# A nanobody against a bacterial ribbon-helix-helix protein

The starting design is a nanobody that rests its three binding loops against the helices and C-terminal tail of a bacterial ribbon-helix-helix domain-containing protein. Every structure and outcome here is computed, not measured.

Target: MLTTTRFLPPEAVMCDIYASTDPSLYQSVARSVRIGGVVTSIKVERHFWQILEDIAAEGGLSLPQFLTQLHDEVIERRGEIGNFASLLRVVCATYLNRQLKP

Starting design: QVQLVESGGGSVQAGGSLRLSCAASGSTSSISLYGWFRQAPGKEREGVAALLLLLGYPYYADSVKGRFTVSLDNAKNTVYLQMNSLKPEDTALYYCAAGPIALRGQLRPSKYNYWGQGTQVTVSA

The two are predicted to dock like this:
Amino acid sequence: MLTTTRFLPPEAVMCDIYASTDPSLYQSVARSVRIGGVVTSIKVERHFWQILEDIAAEGGLSLPQFLTQLHDEVIERRGEIGNFASLLRVVCATYLNRQLKP
Amino acid sequence: QVQLVESGGGSVQAGGSLRLSCAASGSTSSISLYGWFRQAPGKEREGVAALLLLLGYPYYADSVKGRFTVSLDNAKNTVYLQMNSLKPEDTALYYCAAGPIALRGQLRPSKYNYWGQGTQVTVSA
């Protein structure tokens, strides 16, 4: 436990913050999205869907448009999609990391 | 509000190399796309290279593929354009641009909200 009045909260306070995360945020949610004329089921945690909505909105896209364009771009570059849900989580993490960089 | 400042332009003989820099400042967390554009006298501004930050994917005009490389120093908020094997037709005023995420048309100027003032590149025979 690292505690100082200027740098870090008490470890007990940090544990309470993380332990009180709303459980619905990490509940898996499947959504069906039409990509290239094929209905695709995508399953990621609810919190990631919220972040993906924010990313799409910044680009002036609906969430389905964003997902379709992202899918197509990955196929263009890699020749296959792979684990799309995993890619989406990484995309969210990358986006959030840039938000934390003042 | 994002400010972009280009540097590294100059004169070079054909076959030479130059590295352009673009330092970004201000609300840089809003940037998801960097682009390099150029405009020769009497011509329209054309896209040269772009970097989509979300995926790390670079994009190049056909005329510069294999000769130019775009990259980002994330710690310095500085995007670079390494220009090798320069030709006289590369002579132009080069602009750095920044914008929101764009998954298509990354070399189109309409995708970019912020622009630098440009740096001149002159390639002599």
């Amino acid at each position: 436990m690292l505690t100082t009045t200027r740098f870090l909260p008490p470890e007990a306070v940090m544990c309470d913050i993380y332990a009180s995360t709303d459980p619905s945020l990490y509940q898996s949610v499947a959504r069906s999205v039409r990509i290239g004329g094929v209905v695709t089921s995508i399953k990621v945690e609810r919190h990631f869907w919220q972040i993906l909505e924010d990313i799409a909105a910044e680009g002036g896209l609906s969430l389905p448009q964003f997902l379709t364009q992202l899918h197509d771009e990955v196929i263009e570059r890699r020749g296959e999609i792979g684990n799309f849900a995993s890619l989406l989580r990484v995309v969210c993490a990358t986006y959030l990391n840039r938000q934390l960089k003042p | 509000q994002v400010q972009l400042v280009e540097s590294g332009g100059g004169s070079v003989q054909a076959g030479g190399s130059l590295r352009l820099s673009c330092a970004a400042s201000g609300s840089t967390s809003s940037i998801s796309l960097y682009g390099w554009f150029r405009q020769a006298p009497g011509k329209e501004r054309e896209g040269v290279a772009a970097l989509l930050l979300l995926l790390g994917y670079p994009y190049y005009a056909d005329s510069v593929k294999g000769r130019f490389t775009v990259s980002l120093d994330n710690a310095k908020n500085t995007v670079y354009l390494q220009m090798n094997s320069l030709k006289p037709e590369d002579t132009a005023l080069y602009y750095c641009a920044a914008g929101p995420i764009a998954l298509r048309g990354q070399l189109r100027p309409s995708k970019y909200n912020y622009w630098g003032q440009g740096t001149q590149v002159t390639v002599s025979a």

Numbering runs sequentially along each chain, not by an antibody scheme. The binder's CDR1 hydrogen-bonds to the target's Arg98. CDR2 stretches from a hydrophobic patch around target Phe66 to Glu73 and Arg77, while CDR3 covers target Gln69 and Leu70. In each round, the mutated residues are the binder's and the partners they touch are the target's.

## The hydrophobic patch and its borders

Could tyrosine in place of Pro58, phenylalanine in place of Tyr59 and aspartate in place of Leu103 tighten the predicted hold? Positions 58 and 59 hydrogen-bond to Arg77 and Glu73 respectively, and Leu103 covers Phe66, Gln69 and Leu70. No, the modelled hold is far looser. No reliable pose emerges, perhaps because a charge meets a greasy surface and a bonding hydroxyl disappears.

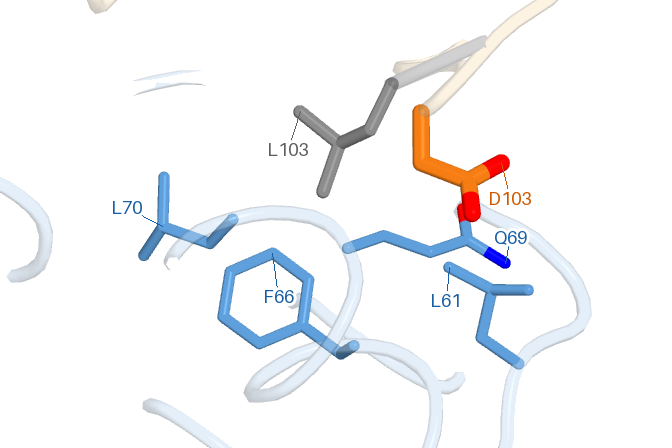
Aspartate in place of Leu103, overlaid on the earlier pose by Phe66 and Leu70, with the old side chain gray, the new orange and target residues blue. Here and below, any dashes link polar atoms that lie close in one sampled model; the text counts only contacts that most of the models share.

Is it true that phenylalanine in place of Leu54 and glutamate in place of Tyr57 leave predicted binding unaffected? Leu54 nestles among Phe66, Val91, Thr94 and Tyr95, and Tyr57 lies against Glu73 and Arg77. No, it drops steeply. The placement becomes uncertain: the ring may crowd the patch, or Glu73 may repel the glutamate.

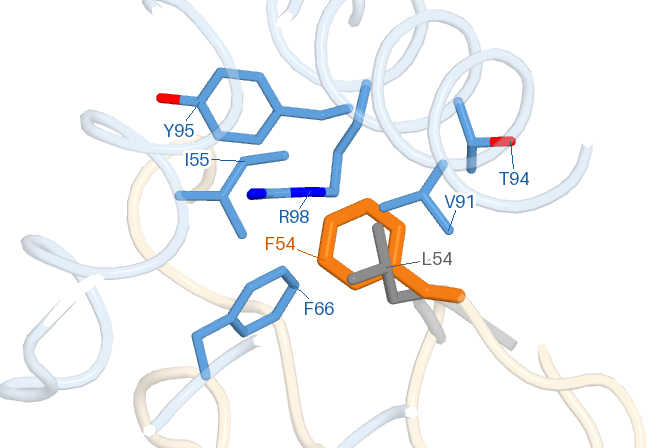
Phenylalanine in place of Leu54, with target Phe66, Val91 and Tyr95.

Does predicted binding go down with asparagine in place of Leu52 and phenylalanine in place of Ile101? Leu52 has no lasting partner, and Ile101 grazes Ile55, Glu58, Gly59 and Phe66. Yes, a long way. The model cannot settle on a pose, possibly because position 101 lacks room for a ring.

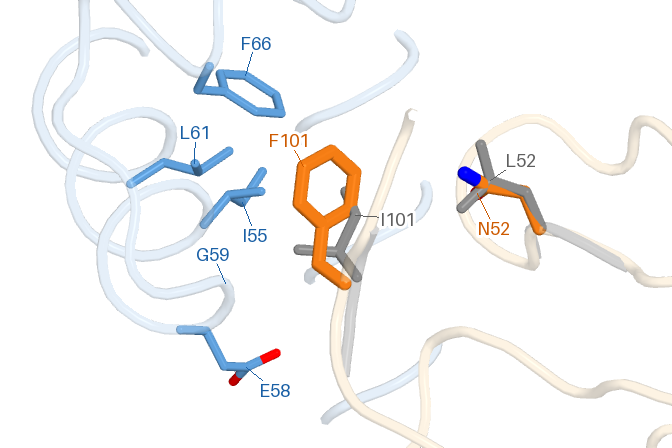
Phenylalanine in place of Ile101 and asparagine in place of Leu52, with target Ile55, Glu58 and Phe66.

## Around the target's Arg77

Do serine in place of Thr28, arginine in place of Ser29 and phenylalanine in place of Tyr57 give better predicted affinity? Thr28 makes a backbone hydrogen bond to Arg98, Ser29 brushes Arg98 and Gln99, and Tyr57 meets Glu73 and Arg77. Yes, computed affinity improves, and this becomes the current lead. Ser28 and Arg29 touch the target only lightly, but Phe57 adds Val74 and Arg78. A less polar ring may fit better there, though no mutation is tested alone.

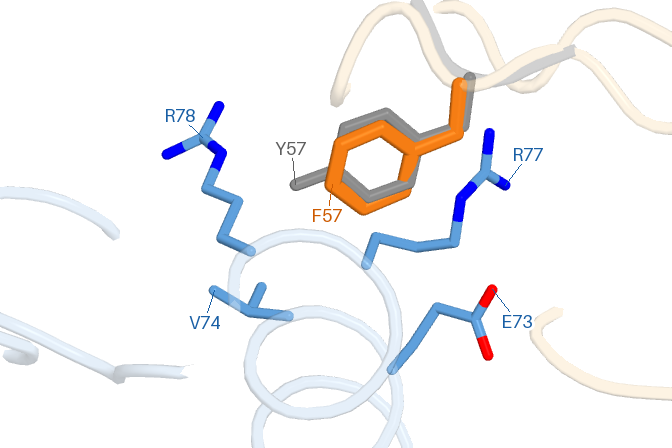
Phenylalanine in place of Tyr57, with target Glu73, Val74, Arg77 and Arg78.

In what direction, if any, do leucine in place of Pro58, methionine in place of Tyr59 and proline in place of Ile101 move predicted binding? The old residues engage Arg77, Glu73 and Ile55, respectively. Sharply downward. There is no trustworthy pose, but methionine cannot replace tyrosine's hydrogen bond, and proline may distort CDR3.

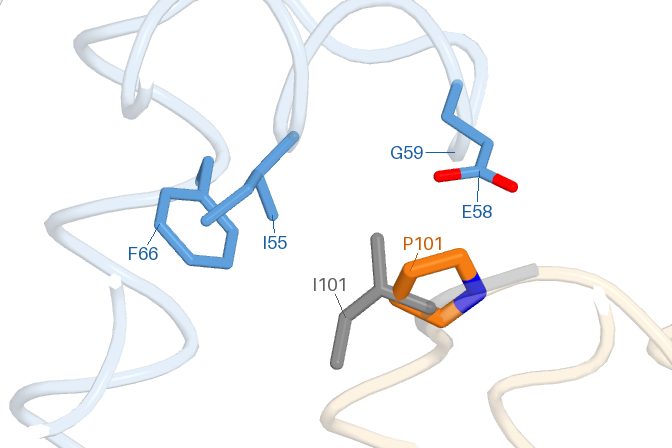
Proline in place of Ile101, with target Ile55, Glu58, Gly59 and Phe66.

Is predicted binding preserved, improved or reduced by isoleucine in place of Arg29, glutamine in place of Phe57 and histidine in place of Ile101? Arg29 skims Gln99 and Leu100, Phe57 lies across Glu73, Val74, Arg77 and Arg78, and Ile101 meets Ile55. It is greatly reduced. Docking is uncertain, plausibly because polar groups replace hydrophobic contacts.

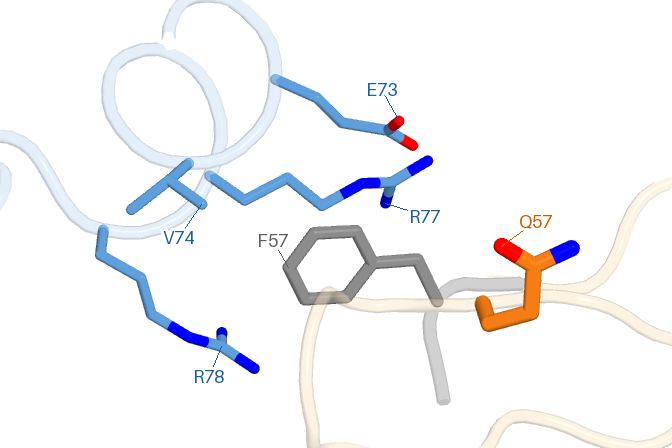
Glutamine in place of Phe57, with target Val74, Arg77 and Arg78.

## CDR1 and the target's C-terminal end

Could tyrosine in place of Ser32, asparagine in place of Leu52 and isoleucine in place of Pro58 tighten the predicted hold? Ser32 just reaches Tyr95, Leu52 has no steady partner, and Pro58's backbone bonds to Arg77. Yes, the modelled hold is tighter, and all three are carried forward. The pose shifts, with Tyr32 lying against Tyr95 and Arg98 and hydrogen-bonding to Gln99. The binder's Ser28 and Ile31 regain backbone bonds to Arg98, Ile58 keeps the Arg77 bond, and Asn52 stays clear. Tyrosine's longer reach is the likeliest contributor.

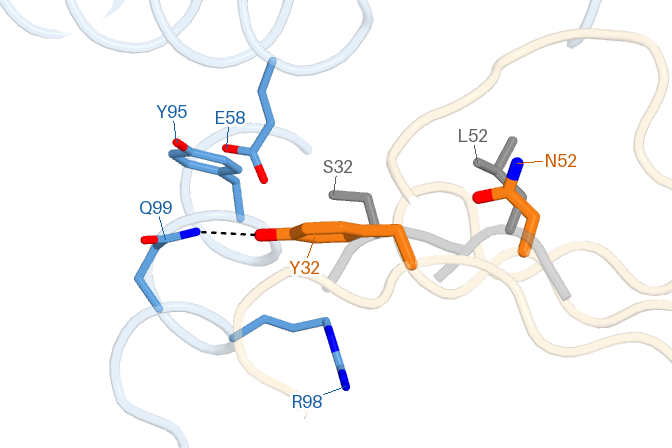
Tyrosine in place of Ser32 and asparagine in place of Leu52, with target Tyr95, Arg98 and Gln99.

Is it true that tryptophan in place of Ser27 and asparagine in place of Leu53 leave predicted binding unaffected? Ser27 grazes Pro102, and Leu53 leans on Arg98. No, it falls heavily. Trp27 reaches Arg98, Lys101 and Pro102, but Asn53 makes only faint contact and CDR1's backbone bonds to Arg98 vanish. The added surface apparently cannot replace that anchoring.

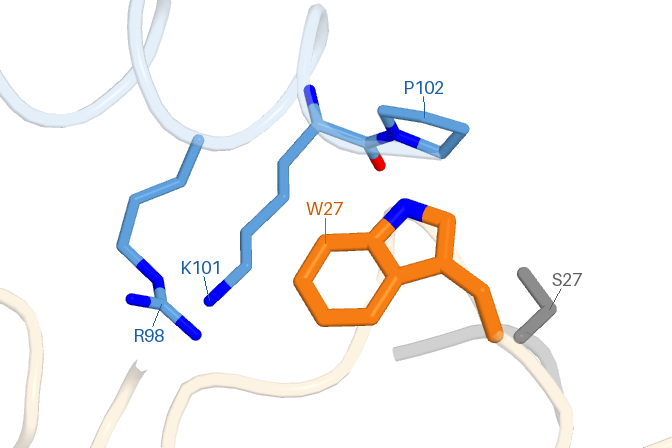
Tryptophan in place of Ser27, with target Arg98, Lys101 and Pro102.

Does predicted binding go down with leucine in place of Arg29, aspartate in place of Tyr32 and methionine in place of Leu103? Arg29 now meets Gln99 and bonds to Lys101's backbone, Tyr32 holds Tyr95, Arg98 and Gln99, and Leu103 covers Phe66, Gln69 and Leu70. Yes, by a wide margin. Leu29 loses the bond, Met103 trades Phe66 for Glu73, and Asp32 sits near Glu58, where like charges probably repel.

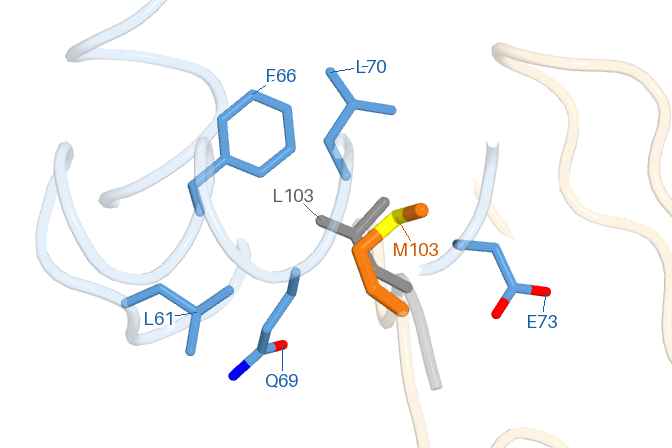
Methionine in place of Leu103, with target Phe66, Leu70 and Glu73.

## CDR3, the acidic helix and the flanking loops

Do lysine in place of Pro100 and proline in place of Gln106 give better predicted affinity than the current lead has? Pro100 has no stable partner, and Gln106 only brushes Glu73. Yes, computed affinity is better, and both are kept. Neither new residue steadily touches the target, yet the binder's Arg104 gains Asp72 and Glu73, and its Leu55 meets Leu70. The effect may be indirect, through the shape of CDR3.

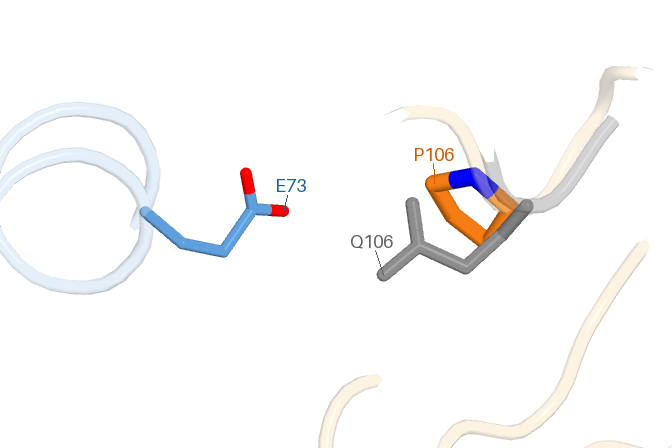
Proline in place of Gln106, with target Glu73.

In what direction do lysine in place of Ser30, glutamate in place of Tyr59 and phenylalanine in place of Leu103 move predicted binding? Ser30 skims Glu58, Tyr59 bonds to Glu73 and touches Arg77, and Leu103 covers Phe66, Gln69 and Leu70. Far downward. Lys30 meets Glu58, and Phe103 loses Leu70. Glu59 forms a salt bridge with Arg77 but approaches Glu73, and that repulsion may outweigh the gain.

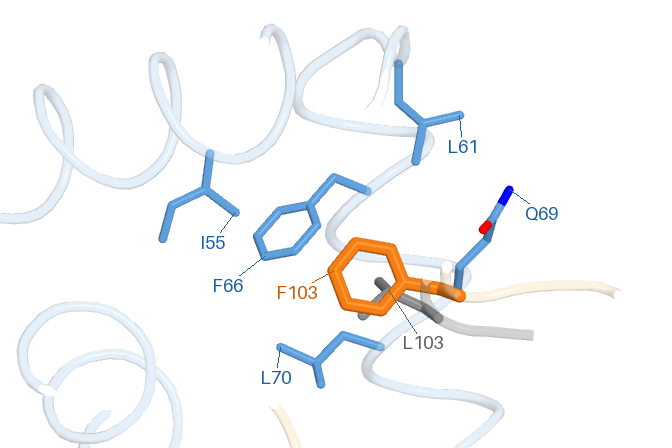
Phenylalanine in place of Leu103, with target Phe66, Gln69 and Leu70.

Is predicted binding preserved, improved or reduced by lysine in place of Ser27, glycine in place of Arg29 and asparagine in place of Tyr59? These positions graze Pro102, bond to Lys101 and bond to Glu73, respectively. It is much reduced. Lys27 finds no steady partner, Gly29 keeps only glancing contacts, and Asn59 bonds to Arg77 instead. The shorter residues at 29 and 59 probably cannot reach the old partners.

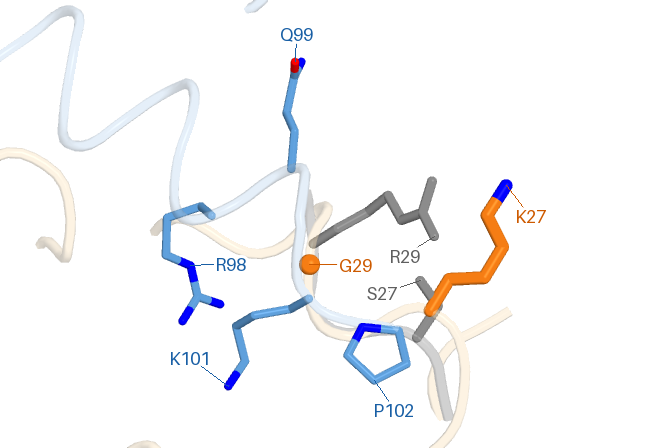
Glycine in place of Arg29 and lysine in place of Ser27, with target Lys101 and Pro102.

Could methionine in place of Leu54, isoleucine in place of Leu55 and phenylalanine in place of Leu103 tighten the predicted hold? Leu54 meets Phe66, Val91 and Tyr95, Leu55 meets Leu70, and Leu103 spans Phe66, Gln69 and Leu70. No, it loosens greatly. Ile55 on the binder retains Leu70 and Phe103 adds Glu73, but Met54 keeps only Val91, suggesting that shape matters as well as greasiness.

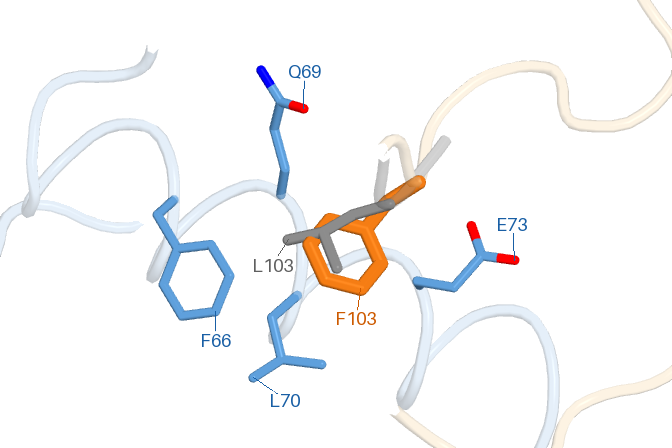
Phenylalanine in place of Leu103, with target Phe66, Leu70 and Glu73.

Is it true that aspartate in place of Tyr32 and lysine in place of Arg104 leave predicted binding unaffected? Tyr32 engages Tyr95, Arg98 and Gln99, while Arg104 touches Gln69 and forms salt bridges with Asp72, Glu73 and Glu76. No, it drops sharply. Asp32 again nears Glu58, and Lys104 retains only Gln69. Arginine's broad guanidinium group probably spans the acids better than lysine's amine.

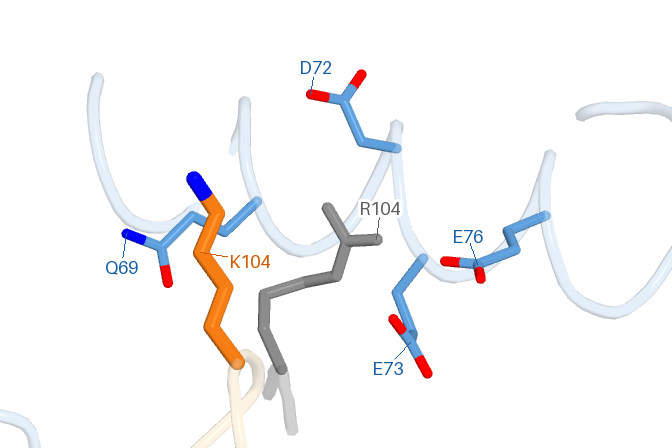
Lysine in place of Arg104, with target Asp72, Glu73 and Glu76.

## Along CDR2

Does predicted binding go down with glutamate in place of Ser28, methionine in place of Leu54 and glutamate in place of Ile58? The backbones at 28 and 58 bond to Arg98 and Arg77 respectively, and Leu54 sits among Phe66, Val91 and Tyr95. Yes, considerably. Both bonds survive, but Met54 again loses the aromatic partners, a plausible cause.

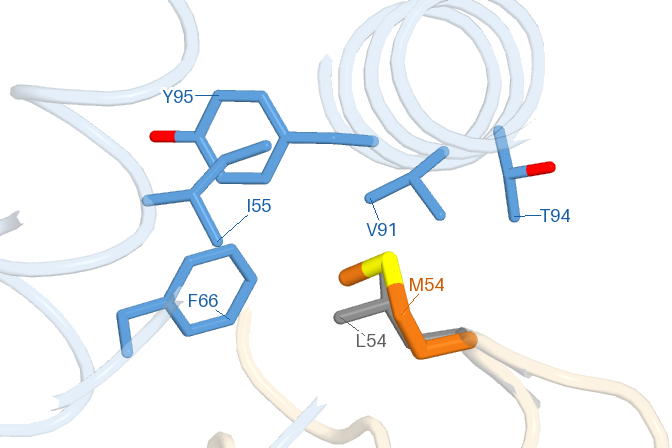
Methionine in place of Leu54, with target Phe66, Val91 and Tyr95.

Do phenylalanine in place of Leu53, tyrosine in place of Leu55 and isoleucine in place of Phe57 give better predicted affinity? The old residues rest on Arg98, Leu70 and the surface around Arg77, respectively. No, it is far poorer. No dependable pose appears, perhaps because the new rings crowd the loop while position 57 loses its flat face.

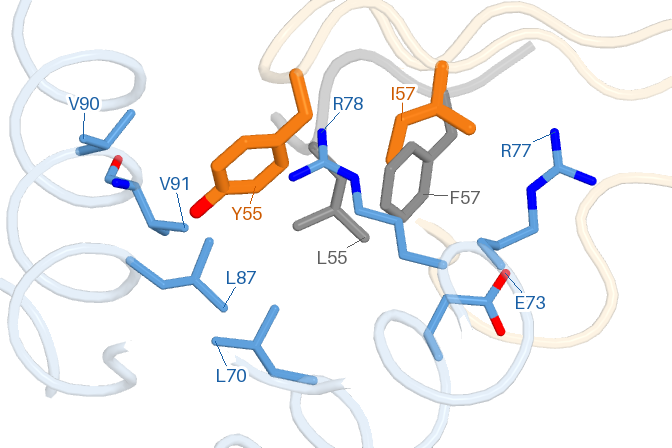
Isoleucine in place of Phe57 and tyrosine in place of Leu55, overlaid on the earlier pose with target Leu70, Arg77 and Val91.

Which way do isoleucine in place of Phe57 and phenylalanine in place of Tyr59 move predicted binding? Phe57 spans Glu73, Val74, Arg77 and Arg78, and Tyr59 touches Arg77 and bonds to Glu73. Steeply downward. Both new residues keep only Arg77, and the binder's Arg104 loses Glu73. Ring and hydroxyl may together help hold that glutamate in position.

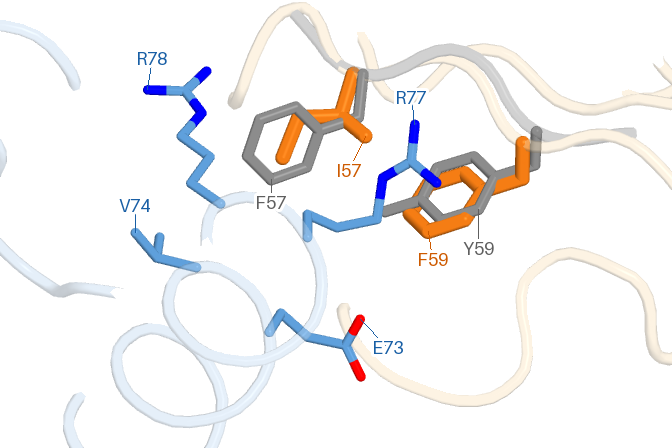
Isoleucine in place of Phe57 and phenylalanine in place of Tyr59, with target Glu73 and Arg77.

Is predicted binding preserved, improved or reduced by phenylalanine in place of Leu55 and methionine in place of Arg104? Leu55 touches Leu70, and Arg104 pairs with Asp72, Glu73 and Glu76. It is heavily reduced. Phe55 adds Phe66 and Val91, but the binder's Leu54 loses Phe66, and Met104 retains only Gln69. The missing salt bridges probably cost more than the ring supplies.

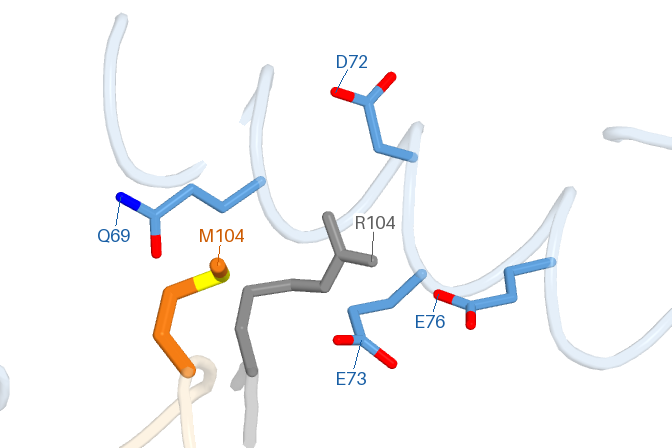
Methionine in place of Arg104, with target Gln69, Asp72, Glu73 and Glu76.

## What this target wants

The best design is the lead from the tenth round, with a confidently modelled interface and predicted binding far better than at the start. It carries Ser28, Arg29, Tyr32, Asn52, Phe57, Ile58, Lys100 and Pro106.

Final design: QVQLVESGGGSVQAGGSLRLSCAASGSSRSIYLYGWFRQAPGKEREGVAALNLLLGFIYYADSVKGRFTVSLDNAKNTVYLQMNSLKPEDTALYYCAAGKIALRGPLRPSKYNYWGQGTQVTVSA

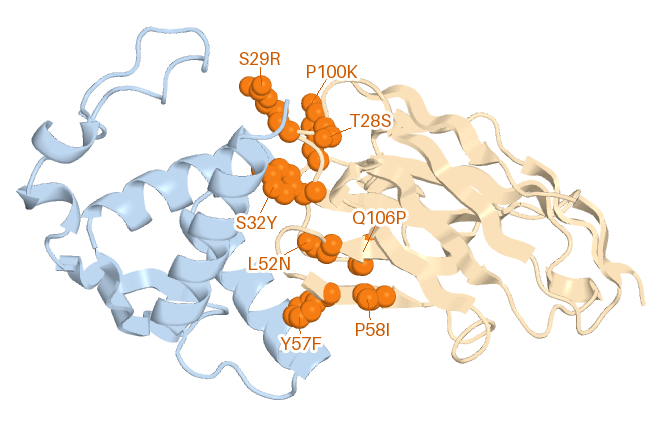
The final complex, with the target pale blue, the binder pale orange and side chains that differ from the start as orange spheres.

Because mutations always come in groups, individual preferences are inferences. The predictions favor branched aliphatic residues at the binder's core: Leu54, Leu55, Ile101 and Leu103, against target Ile55, Phe66, Leu70, Val91 and Tyr95. Beside them, they favor the binder's Phe57 ring over target Val74 and Arg77, its Tyr59 hydroxyl at Glu73, and its Arg104 among Asp72, Glu73 and Glu76. Near the target's tail, they favor the reach of binder Arg29 and Tyr32, with Leu53 and the CDR1 backbone holding target Arg98.

They disfavor acids at binder positions 32, 57, 59 and 103, larger rings or methionine in the aliphatic core, and added contacts that come at the expense of existing hydrogen bonds and salt bridges.